# Reshaping a minibinder against a Legionella thiol peroxidase

A phenylalanine juts from a helix of this target, a putative thiol peroxidase from Legionella, near an arginine and a stretch of partly hydrophobic loops. Facing this site was a two-helix minibinder of 65 residues. All structures and binding effects described here were computed, not measured.

Target sequence, possibly a single domain: MSEIKCNDTIMHTYGELPELNQPAPDFVLTDINLEARSLAIDYAAKPVLINVYPSLDTSVCFASVEKFHQELKGKDIVILGVSMDTPFALKRISNKLGYENIHLLSDIKNRYFGASYGVTIADGPLGGFLARAVFLLDKNHILIHRELVEDIANPPDYEAILAKAHQSFGD

Starting binder: GFSLEDFADIFELYSKMIRFAAEEFAEAVDDGDDEEAEEILEEIYETMEDMYLDFEDFFDEAMSQ

A model of the two together, with the target as the first chain:
Amino acid sequence: MSEIKCNDTIMHTYGELPELNQPAPDFVLTDINLEARSLAIDYAAKPVLINVYPSLDTSVCFASVEKFHQELKGKDIVILGVSMDTPFALKRISNKLGYENIHLLSDIKNRYFGASYGVTIADGPLGGFLARAVFLLDKNHILIHRELVEDIANPPDYEAILAKAHQSFGD
Amino acid sequence: GFSLEDFADIFELYSKMIRFAAEEFAEAVDDGDDEEAEEILEEIYETMEDMYLDFEDFFDEAMSQ
């Protein structure tokens, strides 16, 4: 359980973040075509950036998708956007953006990702949504960077995340 | 797949997001911050539009089952 906030509103996450330098927990998420996507099968042998946010209906969440697209396009890294948005809403956004390096995924069907990564908001007015977080996995899906954003109204630390990605996959 | 029974969970999340935004809107109006109030109202509108479109998509999906 971690304490987070949205501006002046204090909330708590359920569970614990995955440990650094350990295999990341697996997951099964729903993609824009209503198909199940798993870390171990669908993204095998690829480095992965997992961008977690409450909802793409907000400008801060949407900006994070654009930022990671622009900064990481052309690199051999898979970018996942994970939220409680429906696959239908995510498909409308995906069609507008056309970003091939980003896969928008929904945890709405079973909520296993939020539970396994410790990012489900447990209480307060946004209980049931996912917090703002970023996880970076190497090609063996070892967790090499993590951030749970203290105030979900703010963006993640792009400089730290991107520096780690360039250091790890710039070889 | 998705069904009409999943809709209650989705509706609850939309309702929470709209309520949270409505409270922020009221505060911005009380503070006299007209630009912030307008931005929040646009986000509420977009959320409501997504909720409406999700109603249509879930109904179409459920009826195709």

The binder's first helix lay along the target's loops, with Leu13, Met17 and Phe20 providing hydrophobic contact. Its acidic second helix faced the target's Phe88 and Arg92. Each mutant below carried substitutions in the binder and was compared with the running best, initially the starting design.

## Phenylalanine 2 to tryptophan, alanine 21 to tyrosine

This pair of substitutions was predicted to stabilize the complex, and the mutant became the running best. In the binder's N-terminal loop, Trp2 kept contact with the target's Leu34, Pro87 and Ile108, and traded Phe88 for Lys109. On the first helix, Tyr21 grazed the target's Thr58, which alanine had not reached, while Met17 lost the target's Ser55. The larger rings may have covered more surface, but neither was tested alone.

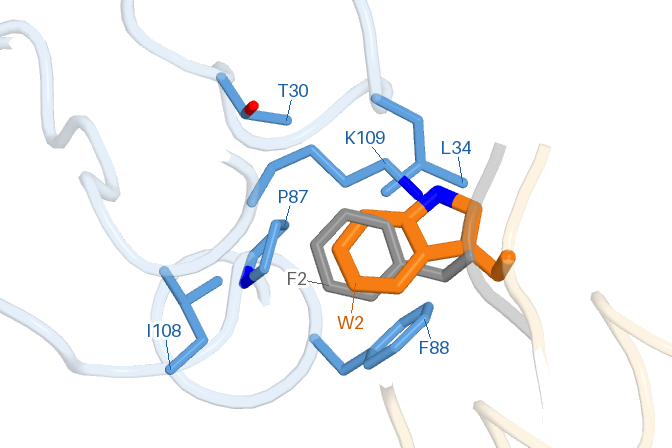
Phenylalanine 2 to tryptophan near the target's Leu34, Pro87, Phe88, Ile108 and Lys109, with the old side chain gray, the new one orange and target residues blue. The close-ups each come from a single predicted structure, whose polar contacts are dashed; only those that persist from model to model count as bonds in the text.

## Phenylalanine 58 to leucine

Leucine at this second-helix position was predicted to stabilize the complex and was carried forward. Like phenylalanine, it rested against the target's Phe88. The binder's Trp2 now reached Phe88 as well, giving up Ile108. A smaller hydrophobic side chain plausibly left room for both binder residues around the same ring.

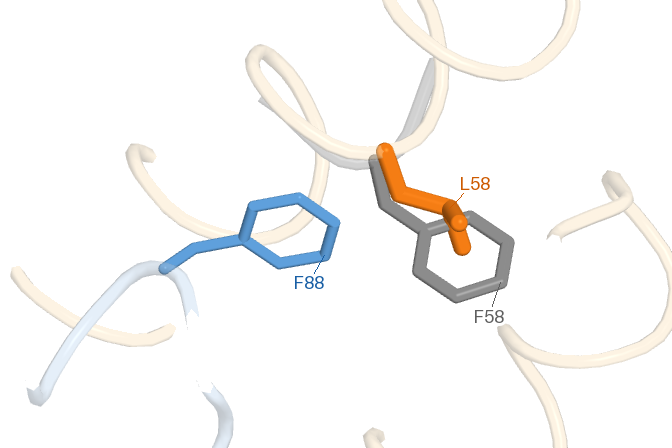
Phenylalanine 58 to leucine beside the target's Phe88.

## Aspartate 50 to asparagine

Predicted stability hardly moved with this substitution, and it was not adopted. On the second helix, Asp50 had formed a salt bridge with the target's Arg92 while sitting close to the like charge of the target's Asp57. Neutral asparagine removed that repulsion but offered Arg92 only a hydrogen bond, so gain and loss may have cancelled.

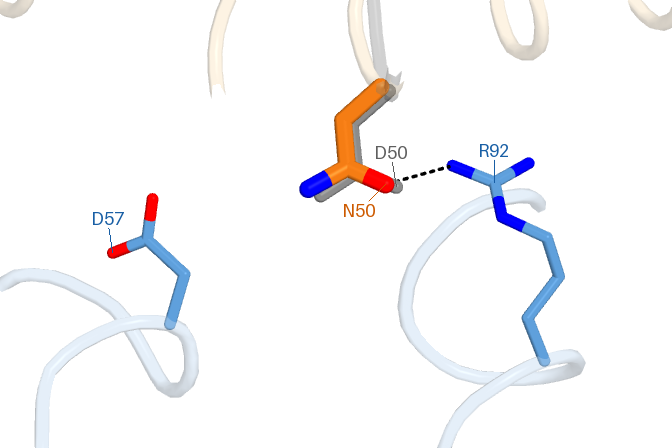
Aspartate 50 to asparagine with the target's Asp57 and Arg92.

## Phenylalanine 20 to isoleucine, glutamate 43 to tyrosine, aspartate 50 to arginine, aspartate 57 to valine

Together these substitutions were predicted to destabilize the complex severely. The binder's Ile20 still touched the target's Pro125 and Leu126 but lost Cys6, and Tyr43 found no lasting partner. Arg50 formed a salt bridge with the target's Asp57, but both it and the binder's Val57 replaced acids that had paired with the target's Arg92. Losing those pairings was a likely cost, though other contacts shifted too.

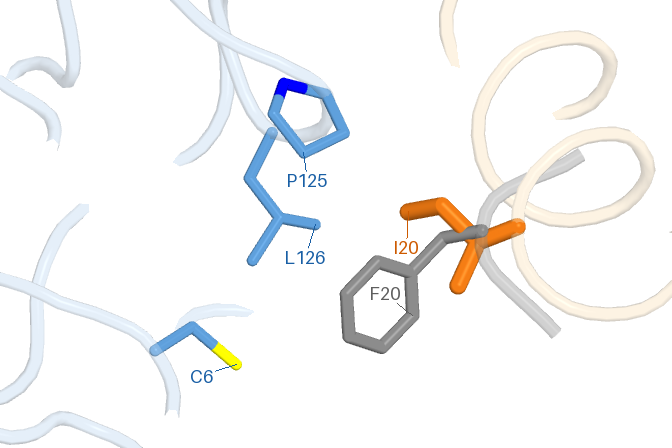
Phenylalanine 20 to isoleucine near the target's Cys6, Pro125 and Leu126.

## Leucine 58 to asparagine

On its own, asparagine was predicted to destabilize the complex greatly. Leucine had lain against the target's Phe88, whereas this mutant could not be placed reliably on the target. A polar amide is a poor substitute for a hydrocarbon beside an aromatic ring, which suggests that this position needed hydrophobic contact.

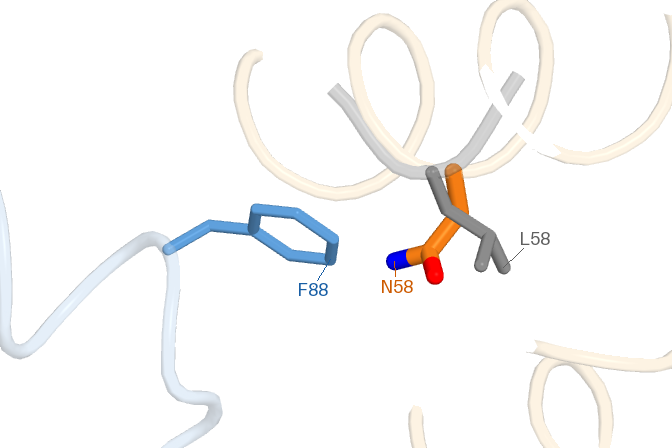
Leucine 58 to asparagine next to the target's Phe88.

## Glutamate 42 to aspartate, glutamate 43 to leucine, threonine 47 to asparagine, aspartate 50 to asparagine

These second-helix substitutions were predicted to stabilize the complex, and all passed into the running best. Glu43 and Thr47 had only brushed the target's Asp57; now Leu43 leaned against it and Asn47 hydrogen-bonded to it. Asn50 again exchanged its salt bridge to the target's Arg92 for a hydrogen bond. Position 42 stayed out of contact, and the binder's Met17 gained the target's Leu126.

Surrounding the target's acid with neutral partners in place of like charges probably helped. Asn50 alone had made little difference, so the gain seemed to require at least one of its companions.

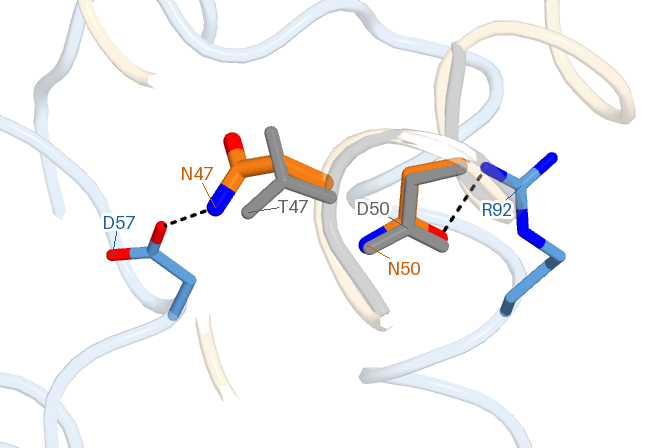
Aspartate 50 to asparagine and threonine 47 to asparagine, with the target's Asp57 and Arg92.

## Leucine 13 to arginine, tyrosine 14 to phenylalanine, leucine 43 to tyrosine, leucine 53 to valine

A large predicted destabilization followed, leaving no trustworthy model of the complex. The binder's Leu13 had nestled among the target's Met84, Ile108 and Phe129, and Tyr14 had skimmed Thr86, Ala89 and Arg92. Leu43 and Leu53 had touched the target's Asp57 and Arg92, respectively. Placing a charge in the hydrophobic patch at position 13 was a plausible cause, though not an isolated one.

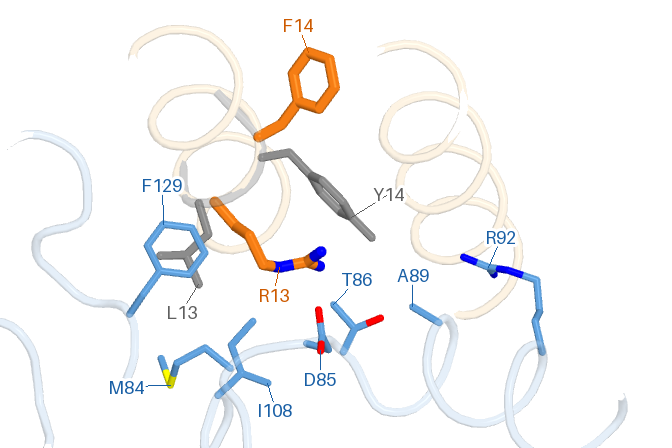
Leucine 13 to arginine and tyrosine 14 to phenylalanine, laid onto the earlier design's pose near the target's Met84, Thr86, Arg92, Ile108 and Phe129.

## Glycine 1 to aspartate, leucine 13 to asparagine, tyrosine 14 to phenylalanine, leucine 58 to isoleucine

The combination was predicted to destabilize the complex sharply. The binder's Asn13 retained the target's Phe129 but lost Met84 and Ile108, and Phe14 lacked even the tyrosine's light contacts. Asp1 preserved the backbone hydrogen bond to the target's Lys109. Ile58 still met the target's Phe88, although the binder's Trp2 no longer did. Poorer packing at either hydrophobic patch could have contributed.

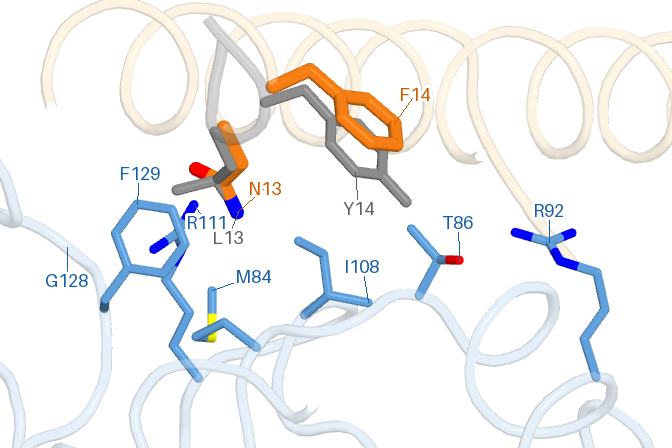
Leucine 13 to asparagine and tyrosine 14 to phenylalanine near the target's Met84, Thr86, Arg92, Ile108 and Phe129.

## Leucine 13 to isoleucine, glutamate 46 to arginine

This mutant was predicted to destabilize the complex heavily, and its position on the target was uncertain. Isoleucine is as hydrophobic as leucine, but branches nearer the backbone and may have fitted poorly against the target's Met84, Ile108 and Phe129. Arg46 also reversed a charge that had only just reached the target's Asp57. The two effects could not be separated.

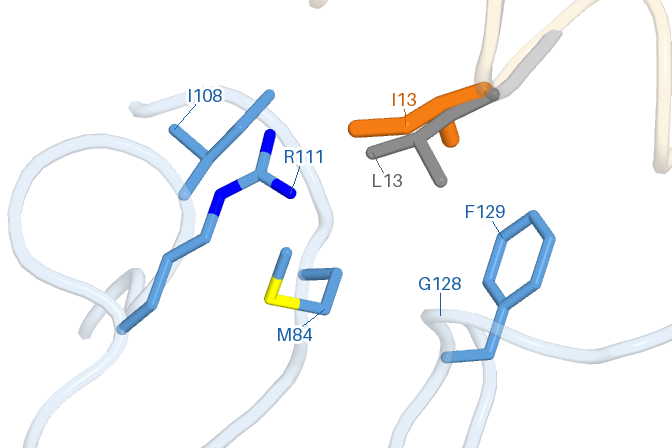
Leucine 13 to isoleucine, laid onto the earlier design's pose near the target's Met84, Ile108 and Phe129.

## Glycine 1 to serine

Serine left predicted stability essentially unchanged, and the running best stood. The binder's first residue hydrogen-bonded to the target's Lys109 through its backbone both before and after, an interaction that needs no particular side chain.

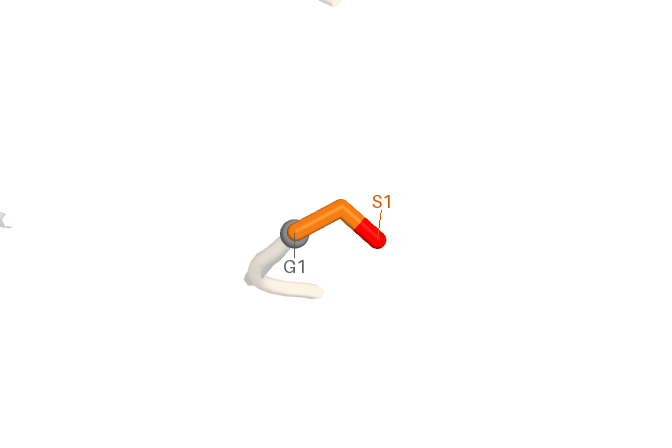
Glycine 1 to serine, with no target residue close enough to be drawn.

## Phenylalanine 20 to tryptophan, asparagine 50 to tyrosine, leucine 53 to threonine, aspartate 57 to phenylalanine

These changes were predicted to be strongly destabilizing, and no dependable binding arrangement emerged. The binder's Phe20 had fitted against the target's Cys6, Pro125 and Leu126, where tryptophan may have been too large. The other substitutions replaced a hydrogen bond donor and acceptor, a hydrophobic neighbor and an acid, all of which had engaged the target's Arg92.

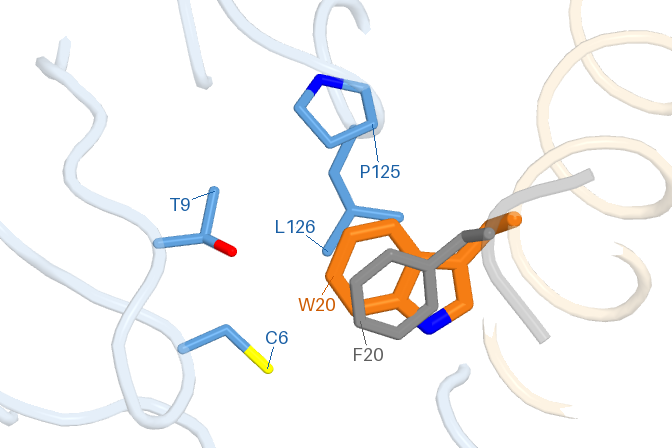
Phenylalanine 20 to tryptophan, laid onto the earlier design's pose near the target's Cys6, Pro125 and Leu126.

## Glycine 1 to aspartate, lysine 16 to glutamate, tyrosine 21 to glutamine, leucine 53 to tyrosine

The complex was predicted to be much less stable with this set. Asp1 kept its backbone bond to the target's Lys109, but Glu16 lost lysine's hydrogen bond to the target's Gly127 backbone. In the running best, Tyr21 had lain against the target's Asp57 and hydrogen-bonded to it; glutamine did neither. Tyr53 only skimmed the target's Arg92, and the binder's Asn47, Asn50 and Asp54 each lost a hydrogen bond. The damage therefore appeared to spread through the polar network.

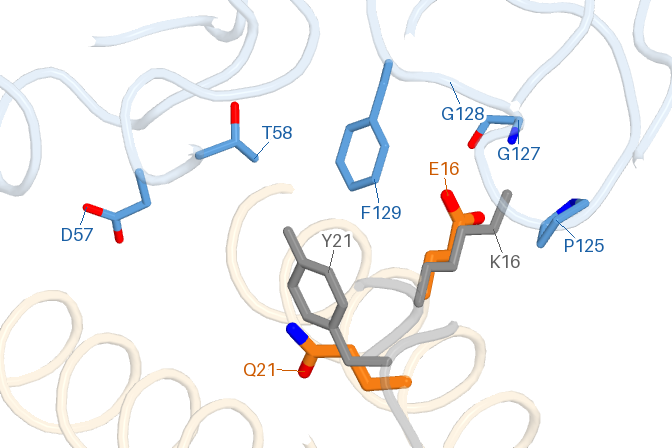
Lysine 16 to glutamate and tyrosine 21 to glutamine near the target's Asp57, Thr58, Pro125 and Gly127.

## Glutamate 36 to alanine, isoleucine 44 to valine

Shortening these second-helix side chains was predicted neither to stabilize nor to destabilize the complex appreciably, and the mutant was set aside. Neither position made lasting contact with the target, before or after.

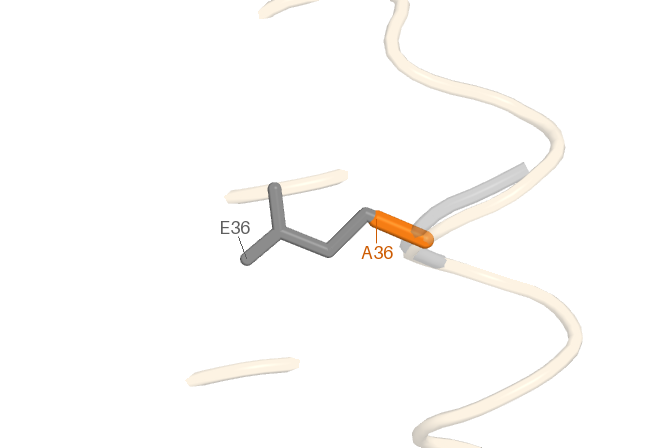
Glutamate 36 to alanine, with no target residue near enough to show.

## Leucine 58 to phenylalanine

Restoring the original ring was predicted to destabilize the complex. Phe58 still touched the target's Phe88, but the binder's Trp2 shifted from Phe88 back to Ile108. This mirrored the earlier exchange and supported the inference that leucine shared the target's ring better with tryptophan.

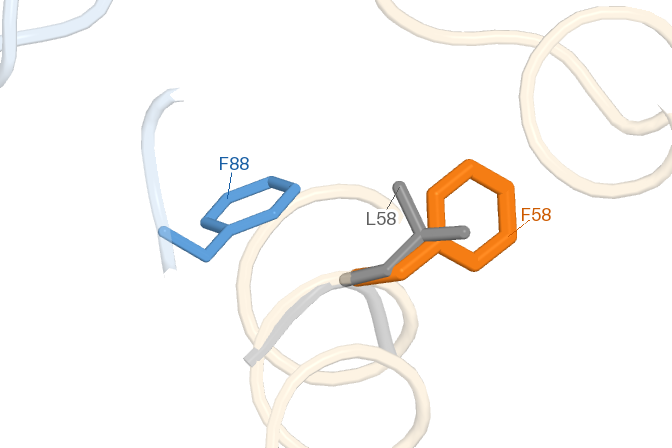
Leucine 58 to phenylalanine beside the target's Phe88.

## Phenylalanine 11 to tyrosine, phenylalanine 59 to tryptophan

Predicted stability stayed about level with these aromatic swaps, one on each binder helix, and neither was kept. Old and new rings alike stayed clear of the target, so the added bulk had nothing there to engage.

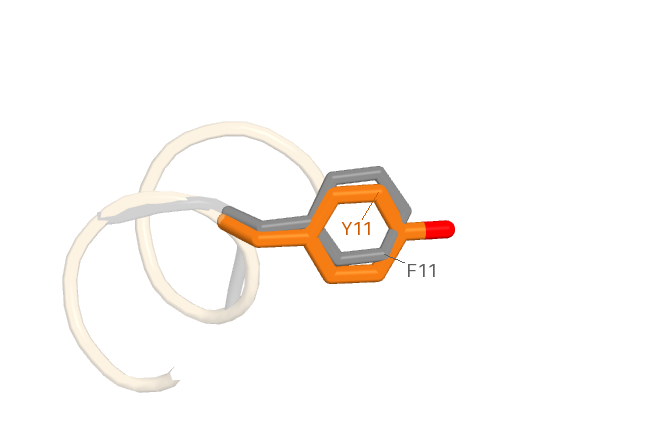
Phenylalanine 11 to tyrosine, with no target residue within drawing range.

## Aspartate 6 to asparagine, leucine 43 to serine, asparagine 50 to aspartate, glutamate 61 to lysine

This group was predicted to destabilize the complex drastically, and the mutant had no convincing placement. The binder's Asp6 had formed a salt bridge with the target's Lys109, Leu43 had touched the target's Asp57, and Glu61 had lain against Leu34. Aspartate and asparagine at position 50 had earlier performed alike, so the other substitutions were the likelier causes.

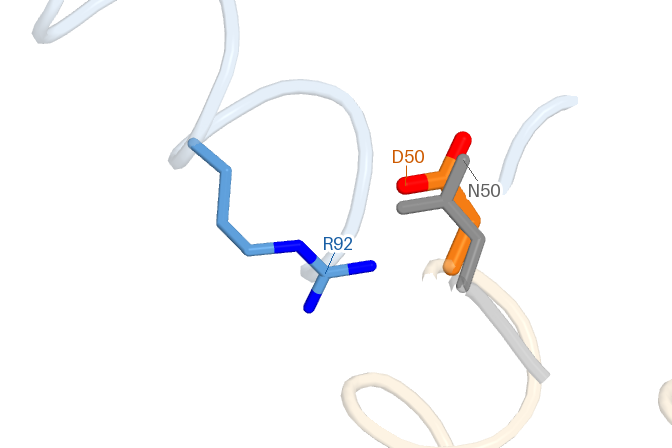
Asparagine 50 to aspartate, laid onto the earlier design's pose beside the target's Arg92.

## Leucine 13 to methionine, glutamate 36 to alanine

Little change in stability was predicted, and the running best remained. The binder's Met13 kept the target's Met84 and Phe129 and exchanged Ile108 for Gly128, while Ala36 stayed out of contact. A flexible hydrophobic chain apparently could adapt to this patch about as well as leucine.

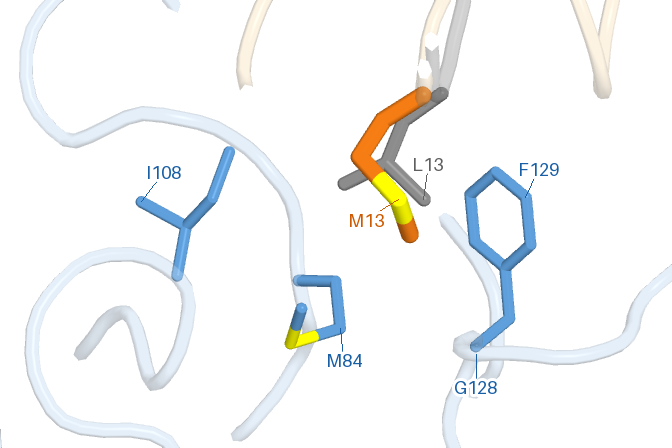
Leucine 13 to methionine among the target's Met84, Ile108, Gly128 and Phe129.

## Glutamate 56 to lysine

Reversing this second-helix charge had no clear effect on predicted stability, so it was not retained. Neither side chain held a contact with the target. The binder's Glu61 picked up the target's Phe88, without evident benefit.

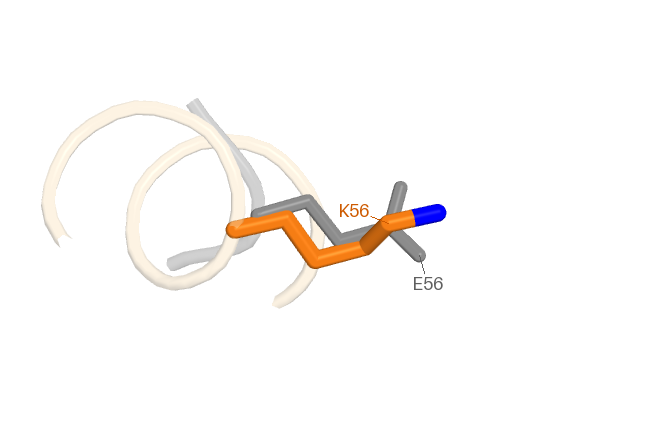
Glutamate 56 to lysine, with no target residue close enough to appear.

## The final design and what the target favors

The overall best was the mutant that added Asp42, Leu43, Asn47 and Asn50 to the earlier Trp2, Tyr21 and Leu58. It was predicted to form a far more stable complex than the starting design, with a confidently modelled interface.

Final binder: GWSLEDFADIFELYSKMIRFYAEEFAEAVDDGDDEEAEEILDLIYENMENMYLDFEDLFDEAMSQ

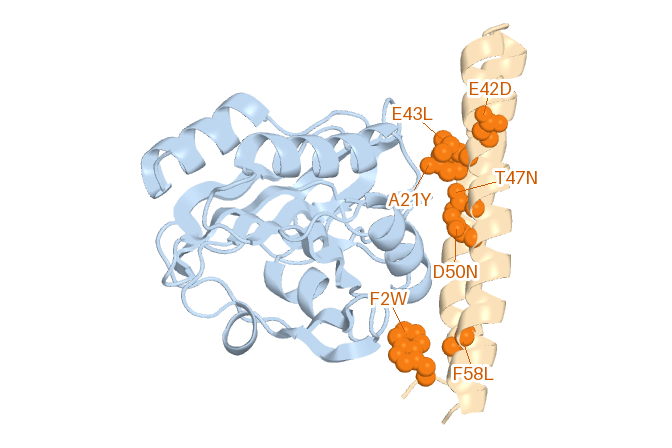
The whole final complex, with the target pale blue, the binder pale orange and side chains that differ from the start as orange spheres.

The predictions favored hydrophobic side chains of matching shape. Around the target's Phe88, this meant tryptophan at binder position 2 and leucine at 58, where phenylalanine did worse and asparagine far worse. The target's Met84 and Phe129 accepted leucine or methionine at binder position 13, beside Met17, while Phe20 covered the target's Cys6, Pro125 and Leu126. Other replacements at 13 and 20 appeared only in strongly destabilized mutants, always alongside further substitutions.

The target's charged residues called for different partners. Its Asp57 was best served in the models by neutral neighbors: the binder's Tyr21, Leu43 and Asn47. Its Arg92 was held by the binder's Asp54 and Asp57, supported by Asn50 and Leu53. On the first helix, Asp6 and Asp9 paired with the target's Lys109 and Arg111, and Lys16 bonded to the Gly127 backbone.

Overall, the predictions favored keeping this polar network intact, and avoiding polar side chains in the hydrophobic patches, excess bulk beside the target's Phe88 and a cluster of acids facing its Asp57.